Client: The target is ribonuclease VapC from unclassified Elusimicrobiota, possibly just one domain: MRLFVDTGALTALNAPRDPYHARAVEFLRSLPAGTSLTTNNLVFAETVTLMAARYGQDAAVRFADGFLASRLWSVVHYADEALERAAVSTMRRFRDKELSFTDAAVIATVKAEDLDGVFGFDEDFARCGLKLYPLP

The starting binder is a nanobody, numbered sequentially rather than by an antibody scheme: QVKLQESGGGLVQPGESLTLSCAVSVRLSRILIAGWYRQAPGKQREMVASILFLGVTNYLDSVKGRFTVSRDNTKNTVKLQMNSLKPEDTAIYYCNALVQDKGVVENYWGQGTQVTVSS

This is the structural model for those sequences.
């Protein structure tokens, strides 16, 4: 199984009091052997920004340092102009939804790379036709 | 191949403490989640404690406040400190790690170490 890790999953895993924390941890434990996890620099930046807003600058820097040191994301996709254009096109197609630019980039990446789905908790991914994990 | 080797089990009296160690053959920075499971005779294996890659810990309710899971990156080990041991903590304790290599995850298990708390 090949999954894109979204901001919601990283936030949930890093914050024990997040309402999705237990579900995120349980999902990691249930991953089939050979599962591929990837993310991108837009998700990283959004997560750091969110951590700063919710828990302050020091918490955000600790998260960022830990994430970069973990080696868990041995290949982080770096968004380029082609992905940026695809993300804007995605926002235009789903304008009845309140997608962030990062969400639109995730959708575009999952489709372009033919990934199996998204690890996260934003139901807008499911409404846009992606498989959202963990399953309800 | 990743290898996990538990140590530190034994026979103790109620109220005593034990420290379990799990030696890991790869850098701990490759571990997404590590932890300890236990299985008592006639019971299902249950998660006791876990530690995620950013240091967040989770515990079985019945061991909260008595057990502490930690990582020692210098010795490349995952530890379980078990305080105030009770007869119901008697079980085989297993180390488990979800290890990532180039984005692909694999589960690994140790052989187990016996912990016996006399009644």
């Amino acid at each position: 199984m090949r999954l894109f890790v979204d901001t919601g999953a990283l936030t949930a895993l890093n914050a024990p009091r997040d309402p999705y924390h237990a579900r995120a941890v349980e999902f990691l434990r249930s991953l089939p052997a050979g599962t591929s996890l990837t993310t991108n620099n837009l998700v990283f930046a959004e997560t750091v920004t969110l951590m700063a807003a919710r828990y302050g600058q020091d918490a955000a820097v600790r998260f960022a340092d830990g994430f970069l040191a973990s080696r868990l994301w041995s290949v982080v996709h770096y968004a380029d102009e082609a992905l940026e254009r695809a993300a804007v096109s995605t926002m235009r197609r789903f304008r009845d939804k309140e997608l962030s630019f990062t969400d639109a980039a995730v959708i575009a990446t999952v489709k372009a790379e033919d990934l199996d789905g998204v690890f996260g908790f934003d139901e807008d991914f499911a409404r846009c036709g992606l498989k959202l994990y963990p399953l309800p | 191949q990743v290898k996990l080797q538990e140590s530190g089990g034994g026979l103790v009296q109620p109220g005593e403490s034990l420290t379990l160690s799990c030696a890991v053959s790869v850098r701990l920075s490759r571990i997404l989640i590590a932890g300890w499971y236990r299985q008592a005779p006639g019971k299902q294996r249950e998660m006791v404690a876990s530690i995620l890659f950013l240091g967040v810990t989770n515990y079985l309710d019945s061991v909260k406040g008595r057990f502490t899971v930690s990582r020692d990156n210098t010795k490349n080990t995952v530890k379980l400190q078990m305080n105030s041991l009770k007869p119901e903590d008697t079980a085989i304790y297993y180390c488990n790690a979800l290890v990532q290599d180039k984005g692909v995850v694999e589960n690994y298990w140790g052989q187990g170490t016996q912990v016996t708390v006399s009644s």

How does it sit?

Consultant: Every structure and binding outcome here is computed, not measured. The binder's CDR3 pairs backbones with the target strand at Gly34, Thr35 and Leu37. In CDR1, Leu32 rests on target Leu28 and Leu72. CDR2 covers target Leu13, Asn14, Pro16, Val25, Phe63 and Gly66 and hydrogen-bonds to His21, while framework residues meet target Arg29.

Client: What does the first trial, S29N+I33N+F53V, do?

Consultant: It is expected to hurt badly. Binder Asn29 gains hydrogen bonds to the backbone of target Ala69 and Arg71, and Val53 still meets target Leu72, but binder Leu52 loses target Val25. Making position 33 polar and shrinking 53 may weaken the hydrophobic face, though no substitution is isolated.

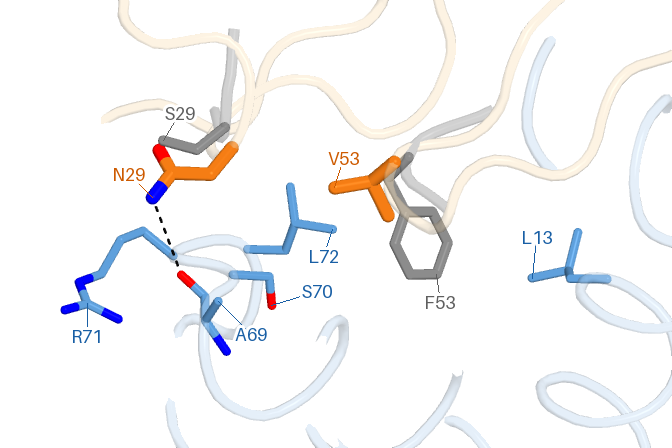
S29N and F53V near target Ala69, Arg71 and Leu72, with old side chains gray, new ones orange and target residues blue. Only one of the repeated predictions is pictured each time, with dashes for its possible hydrogen bonds; the text counts only contacts that most of the models share.

Client: And V56Y?

Consultant: The prediction is that it hurts. Tyrosine keeps valine's packing on target Asn14 and Pro16 and adds a hydrogen bond to Asn14's backbone, so the contacts don't explain the loss.

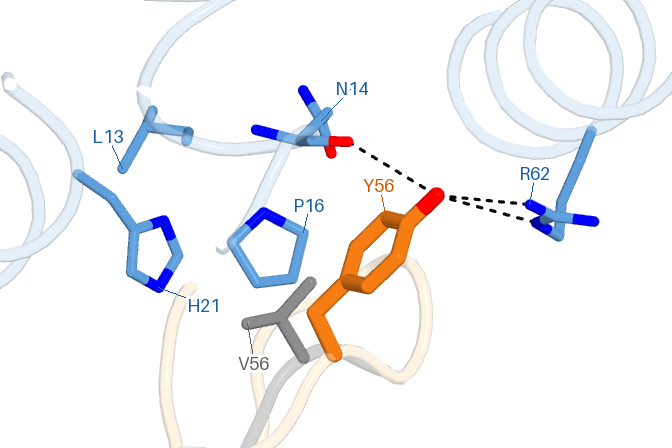
V56Y beside target Asn14 and Pro16.

Client: What about S29D+V56Y+K102Q?

Consultant: This too should hurt. Binder Asp29 forms a salt bridge with target Arg71, Tyr56 also hydrogen-bonds to target Arg62, and Gln102 loses lysine's faint touch on target Ser74. Meanwhile, binder Leu32 and Met47 stop packing on target Leu28 and Arg29, respectively. Tyr56, unfavorable alone, may share the blame.

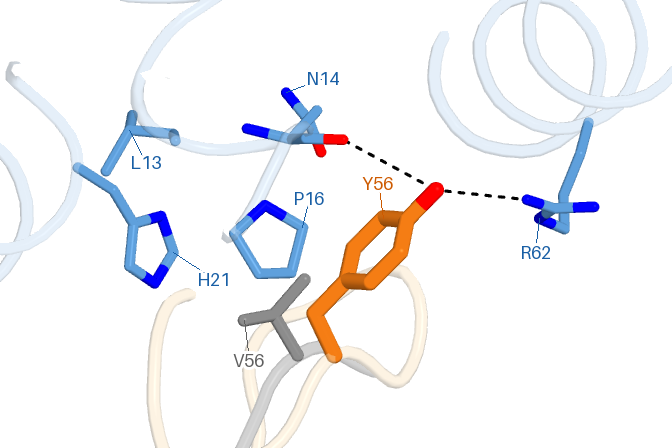
V56Y with target Asn14, Pro16 and Arg62.

Client: How does L52R+G103Y fare?

Consultant: It is expected to hurt severely. No reliable binding pose emerges, so there are no new contacts to read. Arginine puts charge where leucine met the target's nonpolar Leu13 and Val25, and tyrosine adds bulk where glycine pairs with target Leu37. Either could be responsible.

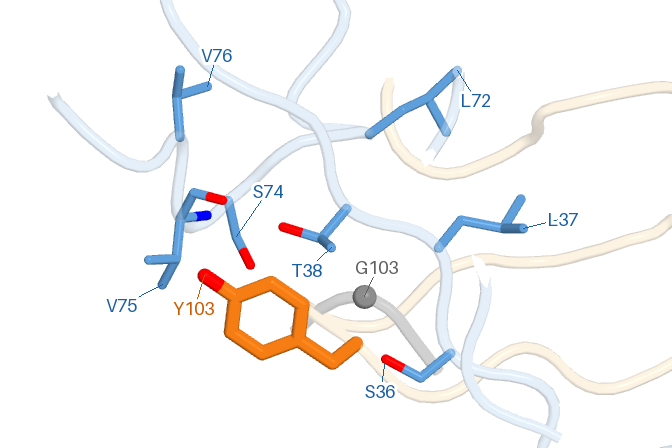
G103Y, laid onto the earlier design's pose, near target Leu37, Ser74 and Val75.

Client: Next is R30N+Q100M.

Consultant: That pair is expected to help, and it becomes the incumbent. Binder Gln100 hydrogen-bonded to target Leu72's backbone and packed against that residue; methionine gives up the bond but reaches target Leu37, Leu72 and Trp73. Position 30 only grazes the target either way. A flexible nonpolar chain plausibly suits this hydrophobic patch, although the two substitutions are not separated.

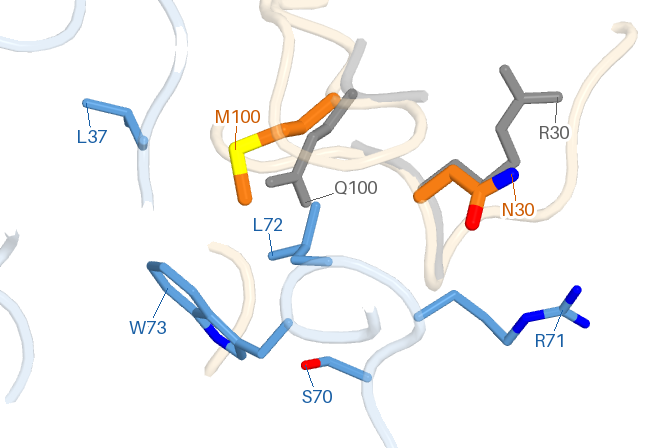
Q100M and R30N near target Leu37, Arg71, Leu72 and Trp73.

Client: What if the incumbent takes S29D alone?

Consultant: Expect no real change, so it is not kept. Serine already lies against target Arg71, and aspartate adds a salt bridge. That attraction may only repay the cost of stripping water from the charges.

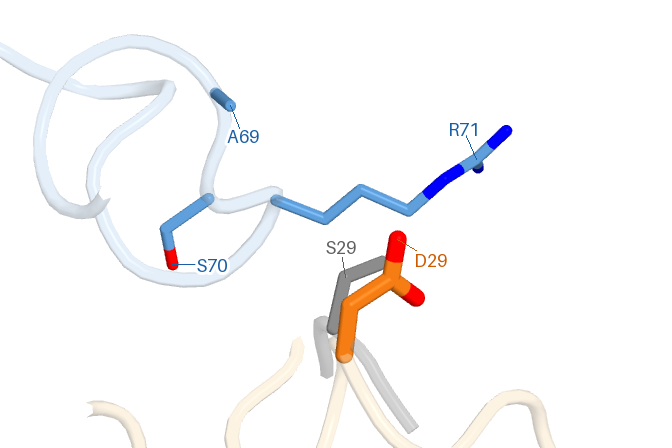
S29D beside target Arg71.

Client: And L52V?

Consultant: It is predicted to be about neutral, and the incumbent stays. Valine only brushes target Leu13 and Val25, where leucine packed, and binder Asn58 loses its bond to target His21. Other contacts may compensate, as binder Ile33 takes up Val25 and Phe53 meets target Ser70.

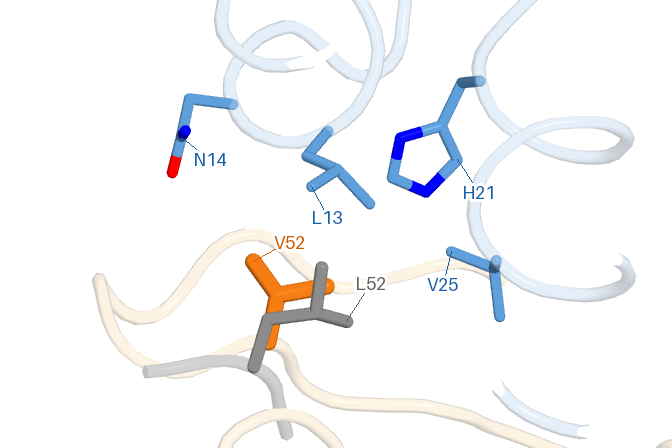
L52V near target Leu13, His21 and Val25.

Client: What does V56A do?

Consultant: It is expected to hurt. Alanine retains target Pro16 but loses Asn14. With tyrosine also unfavorable, this position seems to prefer something of valine's size.

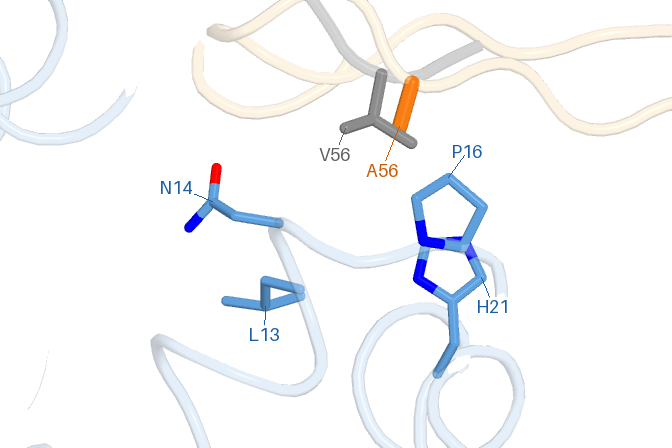
V56A with target Asn14 and Pro16.

Client: How about L32M+L98I+G103M?

Consultant: Together they should hurt a great deal. Binder Met32 keeps leucine's partners, while position 98 shifts from target Leu28 to Arg29. Met103 touches target Val75 but loses glycine's backbone bond to Leu37. Disturbed strand pairing is a plausible cause, though both trials replacing Gly103 carry other substitutions.

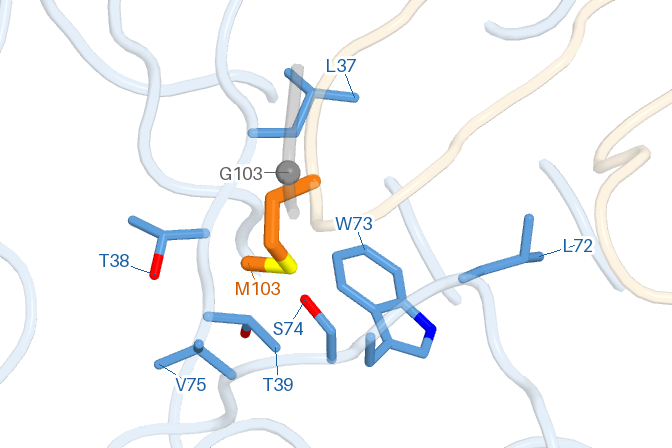
G103M near target Leu37 and Val75.

Client: And S50D+L54F?

Consultant: Predicted binding hardly moves, so neither is adopted. Binder Asp50 turns a faint contact with target Arg29 into a salt bridge. Phe54 keeps leucine's contacts with target Asn14, Phe63 and Gly66 and adds Phe67. These additions bring no net gain, though opposing effects could be cancelling.

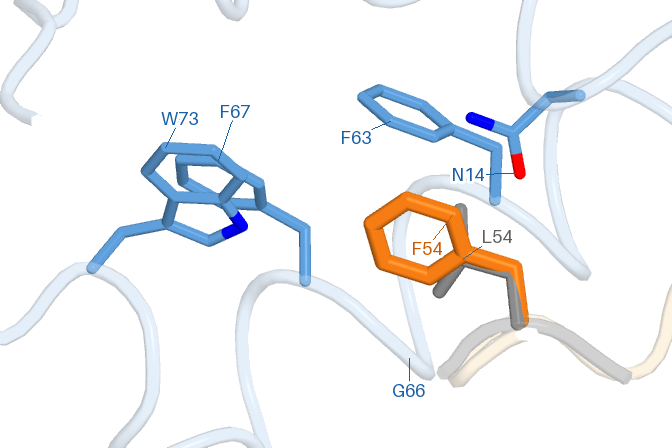
L54F among target Asn14, Phe63, Gly66 and Phe67.

Client: What happens with F53W+N58D+V104I?

Consultant: This set is expected to help and gives a new incumbent. Binder Phe53 lay on target Leu72 and Trp73; the larger tryptophan also spans Leu13 and Asn14. Asp58 keeps the hydrogen bond to target His21 and now packs against it, while Ile104 extends from target Gly34 to Ser36. Each broadens an existing contact, but the credit cannot be divided.

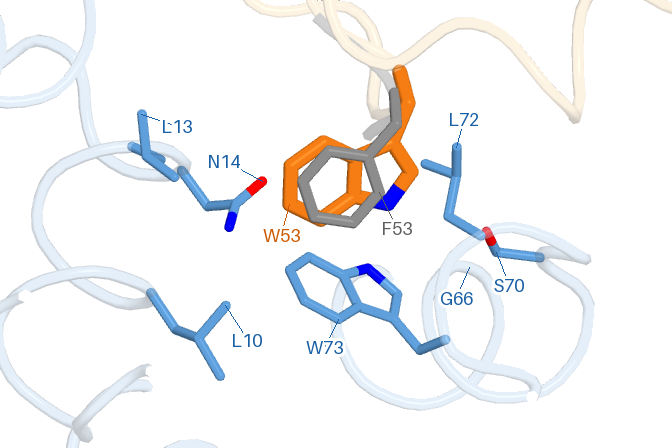
F53W among target Leu13, Asn14, Leu72 and Trp73.

Client: Then I33L?

Consultant: It should help, and it is carried forward. Position 33 moves from target Leu28 to Val25, while binder Leu52 lets go of Val25 and Tyr37 loses its hydrogen bond to target Arg29. Leucine branches farther from the backbone and perhaps fits this helix face better, but the contacts alone don't explain the gain.

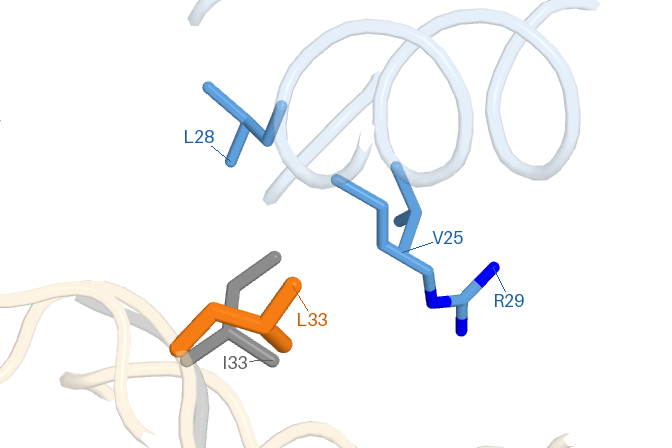
I33L facing target Val25, Leu28 and Arg29.

Client: What about L52I?

Consultant: This one is expected to hurt. Isoleucine keeps target Leu13 and adds Asn14, so the contacts offer no clear reason. Branching near the backbone is not a sufficient explanation either, since valine is tolerated on the earlier incumbent.

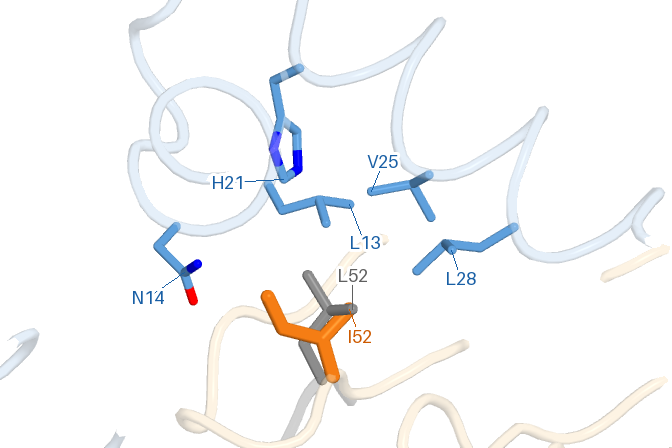
L52I beside target Leu13 and Asn14.

Client: And S29D+D58Q+L98P?

Consultant: The combination is predicted to hurt heavily. Binder Asp29 makes no salt bridge here, Gln58 loses its hold on target His21, and Pro98 scarcely reaches target Leu28. Binder Val105 also slips off target Leu37. Proline may distort CDR3, but its effect cannot be separated from the lost His21 bond.

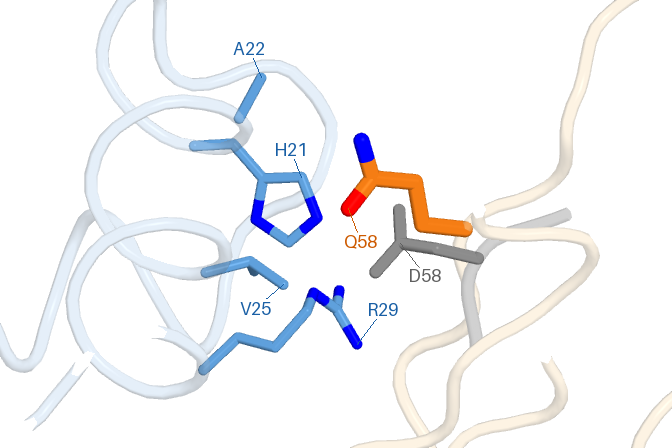
D58Q near target His21, Ala22 and Val25.

Client: How does L54Y do?

Consultant: Expect it to hurt greatly. Leucine packed on target Phe63 and Gly66; tyrosine leaves them for Leu13 and Asn14, hydrogen-bonding to their backbone. Phenylalanine stays on that patch in its earlier paired trial, so the hydroxyl may be what displaces the ring.

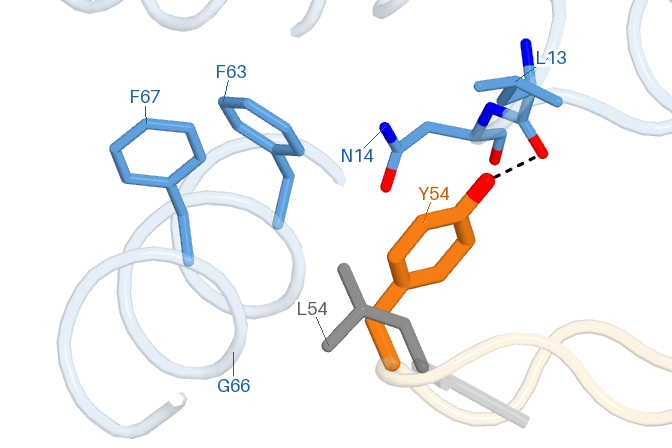
L54Y with target Leu13, Asn14, Phe63 and Gly66.

Client: Which design comes out best?

Consultant: The one carrying R30N+I33L+F53W+N58D+Q100M+V104I. It has a confidently modelled interface and is predicted to bind far better than the start: QVKLQESGGGLVQPGESLTLSCAVSVRLSNILLAGWYRQAPGKQREMVASILWLGVTDYLDSVKGRFTVSRDNTKNTVKLQMNSLKPEDTAIYYCNALVMDKGIVENYWGQGTQVTVSS

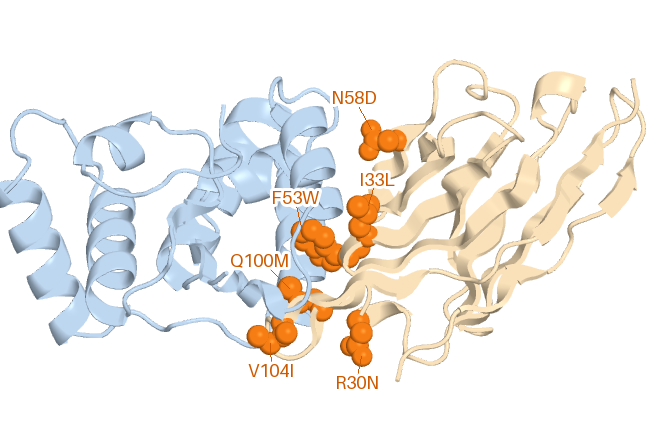
The final complex, with the target pale blue, the binder pale orange and side chains that differ from the start as orange spheres.

Client: So what does this target want from a binder?

Consultant: The predictions favor broad nonpolar coverage beside a paired strand. On the binder, that means leucines at 32, 33 and 98 against target Val25 and Leu28, Leu52 on Leu13, Trp53 and Met100 around Leu72 and Trp73, a nonpolar residue at 54 on Phe63, and mid-sized Val56 on Asn14 and Pro16. Binder Asp58 holds target His21, while Gly103, Ile104 and Val105 line the target strand from Gly34 to Leu37.

They disfavor tyrosine at 54 or 56, alanine at 56 and isoleucine at 52. Bulk at 103, charge at 52, asparagine at 33 and proline at 98 are suspect, though seen only in combinations. Added salt bridges to target Arg29 or Arg71 bring no evident predicted benefit, and extra hydrogen bonds are no guarantee of a better fit.